# Nanobody substitutions against a Lentisphaerota ACT domain-containing protein

The target is an ACT domain-containing protein from Lentisphaerota.

Target sequence: MAIRQLSIFLENRVGRLASVAKALGDAGINIRGLSVADTKDFGILRLIVDDVVAAENVLRSHDTVCQINDVTAVDVDNQPGGLAKVLTALNEAAVNVEYMYAIAEPKGVRPVMIFRFGDAKDAAMAALQKAGVHLYDEQDLLGK

Starting nanobody, numbered sequentially along the chain: EVQLVESGGGLVQAGGSLRLSCVASGITLDGKLIAWYRQPPGNERDWVATIIRDATYYADSVKGRFTVSRDNAKNTLYLQMNSLEPEDTATYYCWDDDYNIWGQGTLVTVSS

In silico complex, binder last:
Amino acid sequence: MAIRQLSIFLENRVGRLASVAKALGDAGINIRGLSVADTKDFGILRLIVDDVVAAENVLRSHDTVCQINDVTAVDVDNQPGGLAKVLTALNEAAVNVEYMYAIAEPKGVRPVMIFRFGDAKDAAMAALQKAGVHLYDEQDLLGK
Amino acid sequence: EVQLVESGGGLVQAGGSLRLSCVASGITLDGKLIAWYRQPPGNERDWVATIIRDATYYADSVKGRFTVSRDNAKNTLYLQMNSLEPEDTATYYCWDDDYNIWGQGTLVTVSS
């Protein structure tokens, strides 16, 4: 079960992030979650949006090249230790997490974490399901 | 298993040229965000160049001298390095954003 993420290369990051956010906002596209992975020379902006096809088209019309990646949306108990439970299950299965970030405004009251597992994805999903952790699809996550 | 393997490094005189290759297996490079980095001896790893789809980006220190390209039929990323300077001496790595994996590196030594 995969969620589509936009990945955007940001050279000379001053003002560029704001321009991307403005372009999406002007087009009525809601940013559900984001993460910035920085190096000293560039950044990669990762976005979960409610309409990835529309977002890609808007960014292209603003001369912004992006990549669509598959990520996993994981339900996290909204109580102390909820994230630790998920991470412990992954660690016990020896699964490496390439990166993760939170959805800024999750549907309902439960936190949702976005994970990228790389080539360990199948093992990660099996370990989470064995631990009773719910995984979202796009309809569950982005539906209304 | 996803792997990136760099090759083409070696000893070259200042002002010379060298072409590095990064062969991918287990993933398709077409359309992906792939980058070249380098690590000078005793220093941090520095970004060199990035390719995503048809767009290319370069660090200021290499702009105009280095060219990144991709051969999708060979699943290979290239770095053409011209007008090499001793400061370009480093181990060169390719990196894939989607899987966050690095190659083993290939050493380039530029002598004066």

All structures and outcomes described here are computed predictions, and none is a measurement of binding.

## 1. L33M

L33M is predicted to be harmless. Like leucine, methionine at this CDR1 position rests against target Phe9 and Ile44 and keeps a backbone hydrogen bond to target Gln67. A flexible hydrophobic chain of similar size apparently does the same job. The starting nanobody remains the template, the best design so far and the basis for the next.

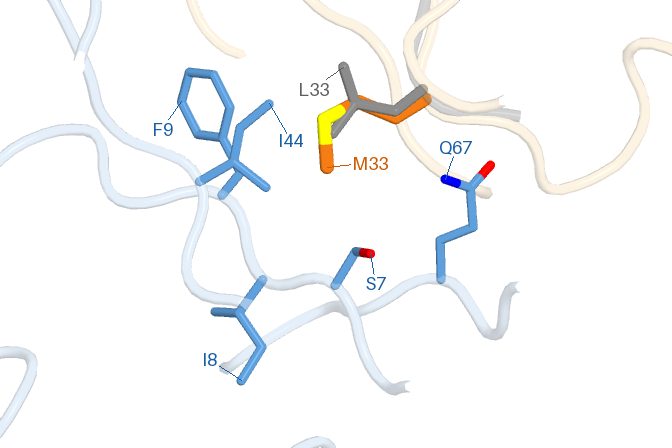
L33M is shown with target Phe9, Ile44 and Gln67, with the old side chain in gray, the new one in orange and target residues in blue. These views use one predicted model apiece and draw its polar contacts as dashes; some don't hold up in repeat predictions, and the text doesn't count them.

## 2. T50V/R53H/N100L

T50V/R53H/N100L is a poorer predicted binder and cannot be placed reliably on the target. In the template, binder Thr50 touches target Phe9, and binder Asn100 touches target Glu98. Binder Arg53 forms a salt bridge with target Glu56 and a hydrogen bond to the Cys66 backbone. Histidine, shorter and mostly neutral, would struggle to replace it, although the three effects cannot be separated.

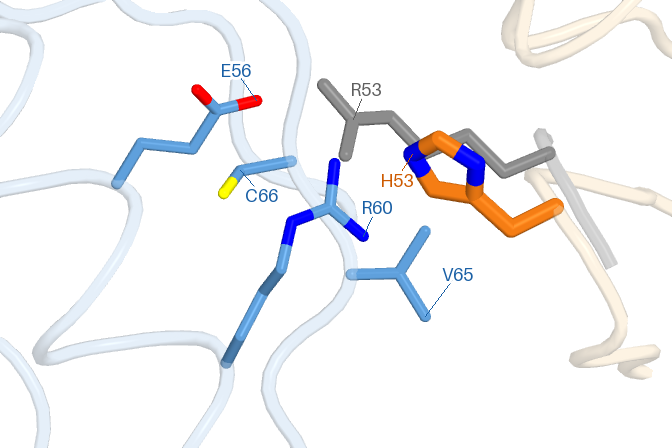
R53H is shown with target Glu56, Arg60, Val65 and Cys66.

## 3. K32S

K32S leaves predicted binding essentially unchanged. Both lysine and serine at this CDR1 position only graze target Gln67, which suggests that the long, charged side chain contributes little here. The template keeps lysine.

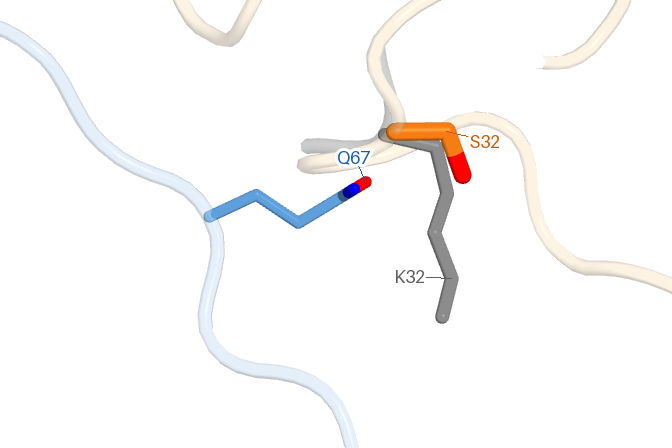
K32S is shown with target Gln67.

## 4. G31Q/D97N/Y99R

G31Q/D97N/Y99R is expected to be a weaker binder, and its placement is uncertain. In the template, binder Gly31 skims target Gln67, while in CDR3 Asp97 pairs with target Arg46 and Tyr99 lies against target Gly118. The substitutions remove a negative charge and add a positive one near target arginines, but neither this nor the added bulk at position 31 is isolated as the cause.

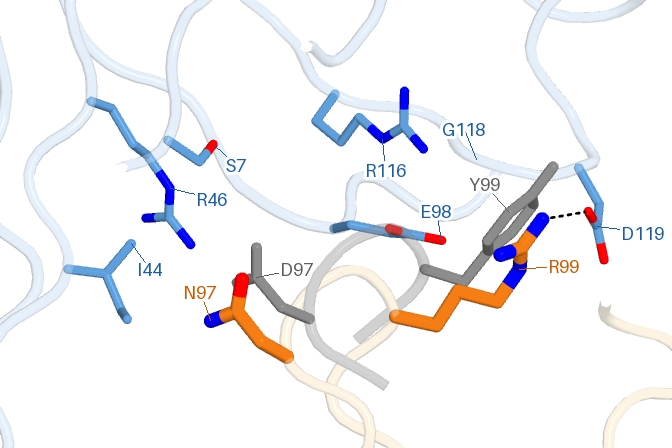
D97N and Y99R are shown with target Ile44, Arg46, Arg116 and Gly118.

## 5. L33W

L33W is predicted to be harmful, with no dependable binding arrangement. The template's leucine fits against target Phe9 and Ile44 while its backbone bonds to Gln67. Since methionine is tolerated, the likely difficulty is that the large, rigid indole ring lacks room.

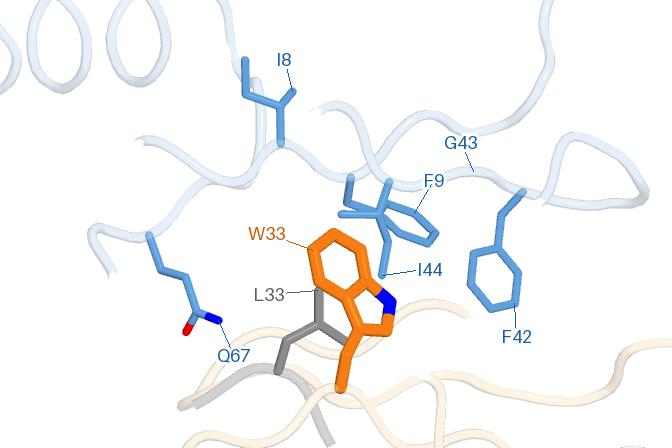
L33W is shown with target Phe9, Phe42, Ile44 and Gln67.

## 6. Y57E/W95M/D98E

Y57E/W95M/D98E gives a poorer predicted binder whose position is unresolved. It removes the aromatic rings of binder Tyr57, which covers target Phe9 and Glu11, and binder Trp95, which meets target Ile44. It also lengthens binder Asp98, the partner of target Asn69 and Arg116. Lost ring contacts, repulsion from Glu11 or a misplaced carboxylate could each contribute.

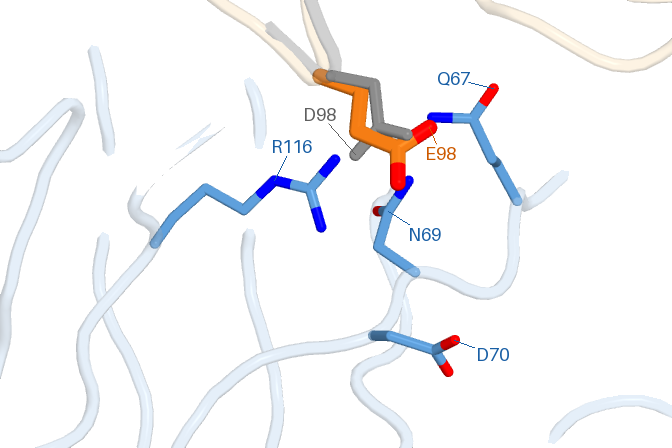
D98E, laid onto the template's pose, is shown with target Gln67, Asn69 and Arg116.

## 7. G31L/K32R/L33F

With G31L/K32R/L33F, binding is expected to weaken, and no reliable complex emerges. All three CDR1 side chains grow where the loop runs past target Gln67. Crowding by Phe33 near target Phe9 and Ile44 would agree with the tryptophan result, but the other substitutions may also matter.

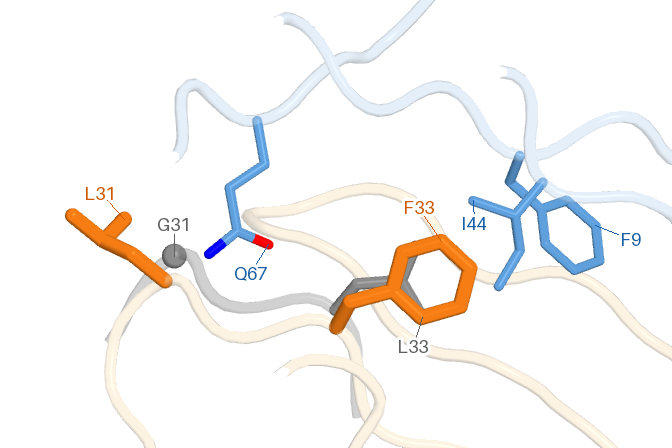
G31L and L33F are shown with target Phe9, Ile44 and Gln67.

## 8. T50L/I52Y/D98Y

T50L/I52Y/D98Y is predicted to be harmful and leaves the binding mode in doubt. In CDR2, larger side chains replace Thr50, beside target Phe9, and Ile52, beside target Val65 and Cys66. Binder Asp98 also gives up the charge that pairs with target Arg116. Either crowding or the lost salt bridge could be responsible.

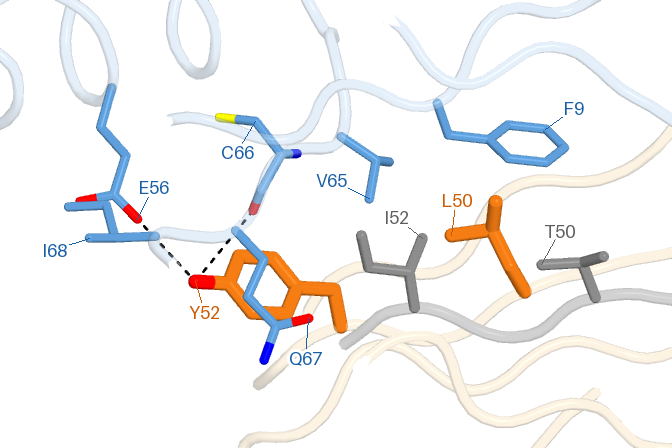
T50L and I52Y are shown with target Phe9, Val65, Cys66 and Gln67.

## 9. K32V/T50V/N100Q

K32V/T50V/N100Q is a poorer predicted binder, without a well-defined position on the target. The replaced residues have modest contacts with target Gln67, Phe9 and Glu98, respectively, which do not explain the decline. T50V, which removes a hydroxyl, also appears in design 2 but is not tested alone.

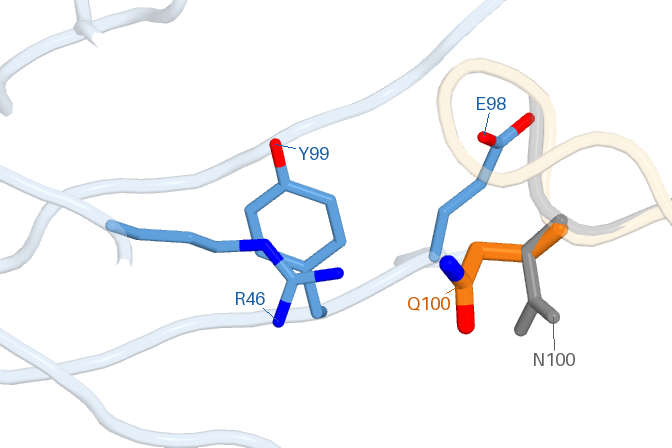
N100Q is shown with target Arg46, Glu98 and Tyr99.

## 10. I52L

I52L yields a better predicted binder and becomes the template. Leucine keeps isoleucine's contacts with target Val65 and Cys66 and also reaches Gln67. Moving the branch one carbon farther from the backbone may improve the fit, although isoleucine reaches Gln67 in designs 1 and 3 without benefit. Elsewhere, the backbone of binder Val2 gains a hydrogen bond to target Asp119.

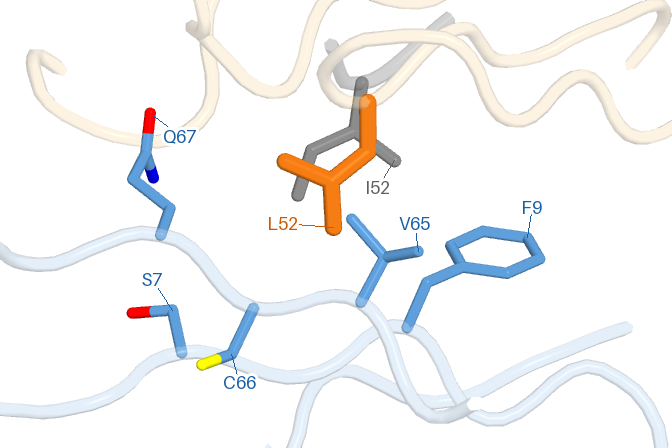
I52L is shown with target Val65, Cys66 and Gln67.

## 11. D98V

D98V is expected to be a much weaker binder and has no trustworthy placement. The template's aspartate hydrogen-bonds to target Asn69 and holds target Arg116 through both a salt bridge and a backbone hydrogen bond. Valine offers neither charge nor side-chain hydrogen bonding, so this single substitution points to Asp98 as a polar anchor.

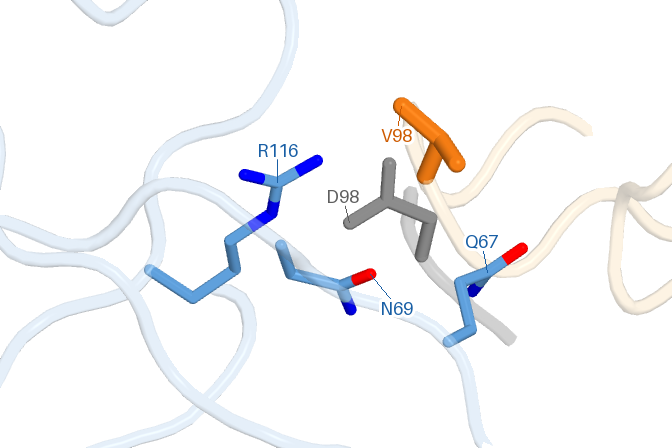
D98V is shown with target Gln67, Asn69 and Arg116.

## 12. L33I

L33I is predicted to be very helpful and joins Leu52 in the template. Isoleucine keeps the contact with target Ile44 and the backbone bond to Gln67, but leaves Phe9 to nestle against Ser7 and Gln67. Binder Asn100 also gains a hydrogen bond to target Glu98. Leucine and isoleucine are equal in size, so branching next to the backbone probably suits this surface better.

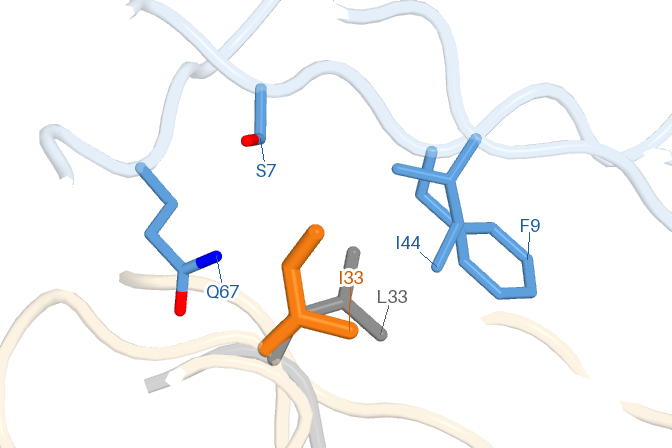
L33I is shown with target Ser7, Phe9, Ile44 and Gln67.

## 13. G31A/I33T/Y57P

G31A/I33T/Y57P is a far poorer predicted binder, and its orientation is uncertain. Alanine adds a methyl group where binder Gly31 brushes target Cys66, Gln67 and Ile68. Threonine keeps the branching of Ile33 but is smaller and polar, while proline removes the Tyr57 ring from target Phe9 and Glu11. Their individual costs are unknown.

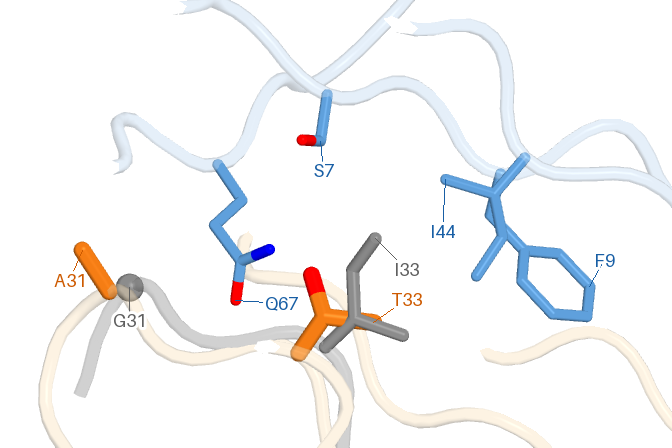
G31A and I33T, laid onto the template's pose, are shown with target Ser7, Phe9, Ile44 and Gln67.

## 14. D97Y

D97Y is predicted to be harmful. Aspartate's salt bridge to target Arg46 and hydrogen bond to Gln67 disappear. Tyrosine instead lies against target Ala37, Thr39, Phe42 and Ile44 and bonds to the Ala37 backbone. The nanobody shifts, and binder Ile33 loses its hold on target Ser7 and Gln67, a cost that the new contacts apparently fail to repay.

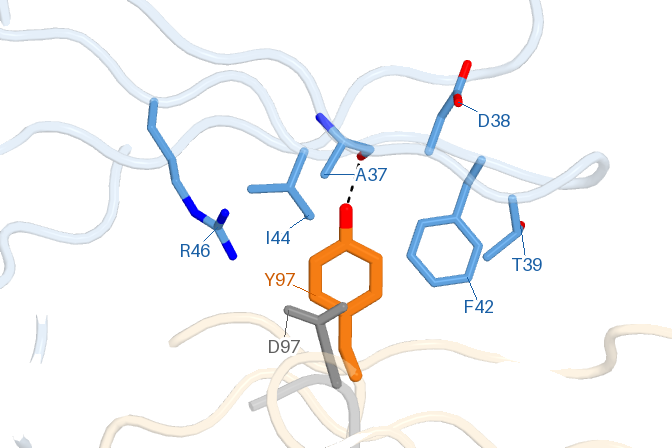
D97Y is shown with target Ala37, Thr39, Phe42, Ile44 and Arg46, with the old binder laid onto the new pose.

## 15. L52I

L52I, which restores the starting residue, is expected to be a much weaker binder. Both isomers touch target Val65, Cys66 and Gln67, so the local contacts do not explain the size of the drop. Binder Lys63 loses a salt bridge to target Glu11, and binder Arg53 approaches the like-charged target Arg60, suggesting a subtle change in how CDR2 sits. Leucine stays in the template.

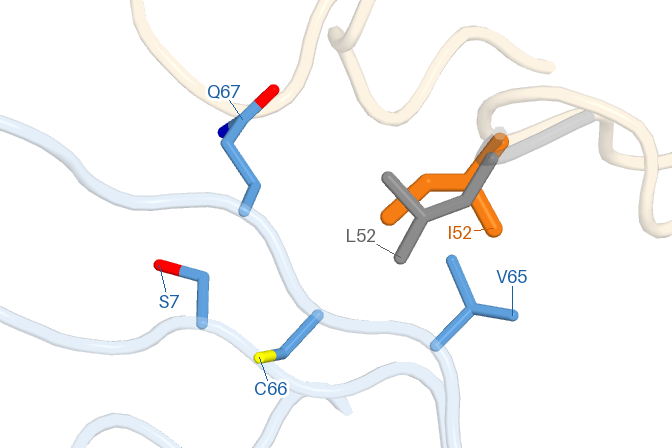
L52I is shown with target Ser7, Val65, Cys66 and Gln67.

## 16. G31N

G31N makes a poorer predicted binder. Glycine lightly touches target Cys66, Gln67 and Ile68, whereas asparagine grazes only Gln67. Binder Arg53 loses its bond to the target Cys66 backbone and nears target Arg60, and the salt bridge from binder Lys63 to target Glu11 is lost. Glycine's small size or backbone freedom may help seat the loops.

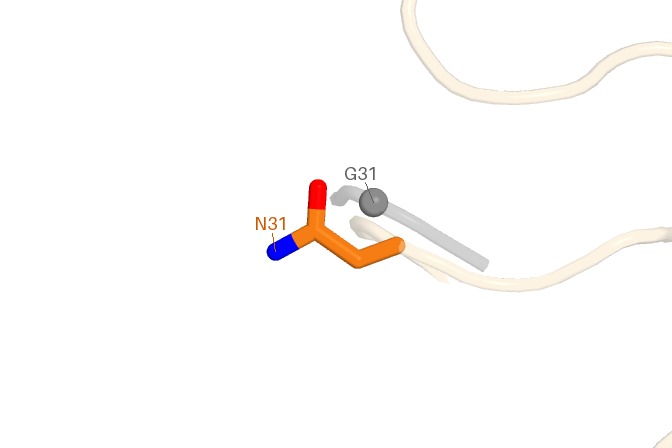
G31N is shown with no target residue close enough to be drawn.

## 17. L52H/R53K/Y57W

L52H/R53K/Y57W is predicted to be very harmful, and no convincing complex forms in the model. Histidine puts a polar ring where binder Leu52 meets target Val65 through Gln67. Lysine retains the charge that pairs with target Glu56 but lacks arginine's broad hydrogen-bonding group, and tryptophan enlarges the ring beside target Phe9. Any of these CDR2 changes could disturb the fit.

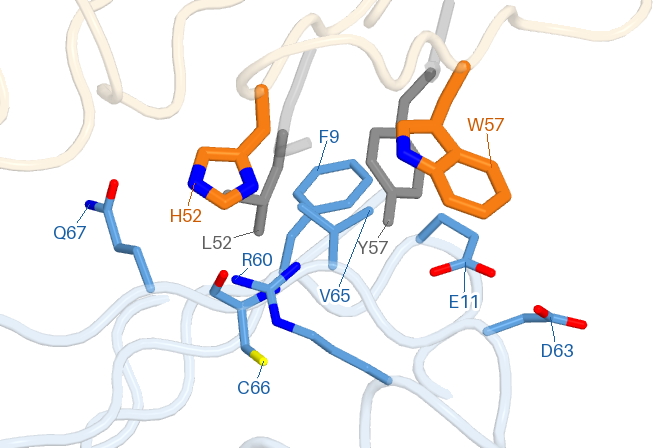
L52H and Y57W are shown with target Phe9, Glu11, Val65, Cys66 and Gln67.

## 18. I34V/D97Y/Y99K

I34V/D97Y/Y99K is expected to be a stronger binder and becomes the template. Tyr97 replaces aspartate's bonds to target Arg46 and Gln67 with hydrogen bonds to Ser7 and Arg46, and its ring rests on Ser7 and Ile44. Binder position 34 has no consistent target contact before or after. Lys99 replaces a marginally engaged tyrosine and sits near the like-charged target Arg116.

Because D97Y alone is predicted to be harmful, the gain appears to need one or both accompanying substitutions, perhaps to let the ring settle differently. Their roles are not separated.

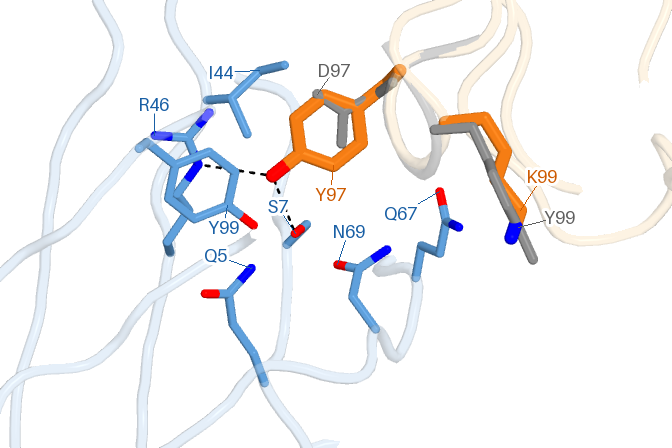
D97Y and Y99K are shown with target Ser7, Ile44, Arg46, Gln67 and Asn69.

## Final design

Design 18 is the best overall, carrying L33I/I34V/I52L/D97Y/Y99K. It is a far better predicted binder than the starting nanobody, with an interface modelled at moderate confidence.

Final sequence: EVQLVESGGGLVQAGGSLRLSCVASGITLDGKIVAWYRQPPGNERDWVATILRDATYYADSVKGRFTVSRDNAKNTLYLQMNSLEPEDTATYYCWDYDKNIWGQGTLVTVSS

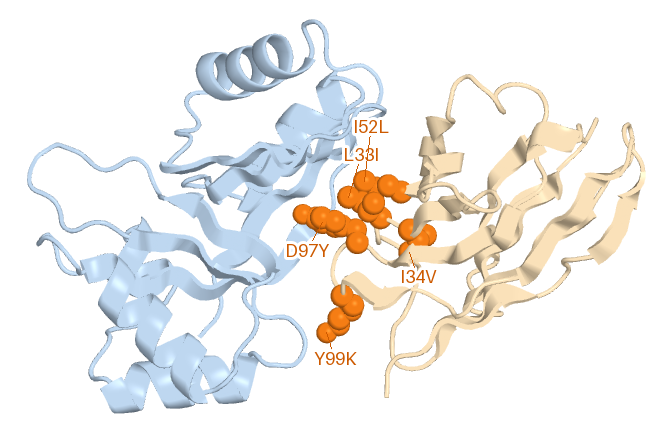
The whole final complex is shown with the target in pale blue, the binder in pale orange and side chains that differ from the start as orange spheres.

## What the predictions favor against this target

The predictions favor medium-sized aliphatic side chains of specific shape along the target's strands: isoleucine at binder position 33, against target Ser7 and Gln67, and leucine at 52, against target Val65 and Cys66. They also favor aspartate at 98, facing target Asn69 and Arg116, and glycine at 31. Tyrosine at 97 suits target Ser7, Ile44 and Arg46, but is favored only in the design that also carries Val34 and Lys99.

Other binder residues carry the modelled interface without being tested singly. Arg53 pairs with target Glu56, and framework Asp46 with target Lys40. Thr50 and the aromatic Tyr37, Trp47 and Tyr57 cover the patch formed by target Phe9 and Phe42.

The predictions argue against bulky rings at binder position 33, isoleucine at 52, asparagine at 31 and loss of the carboxylate at 98. Against this target, even an exchange between isomers can change predicted binding greatly.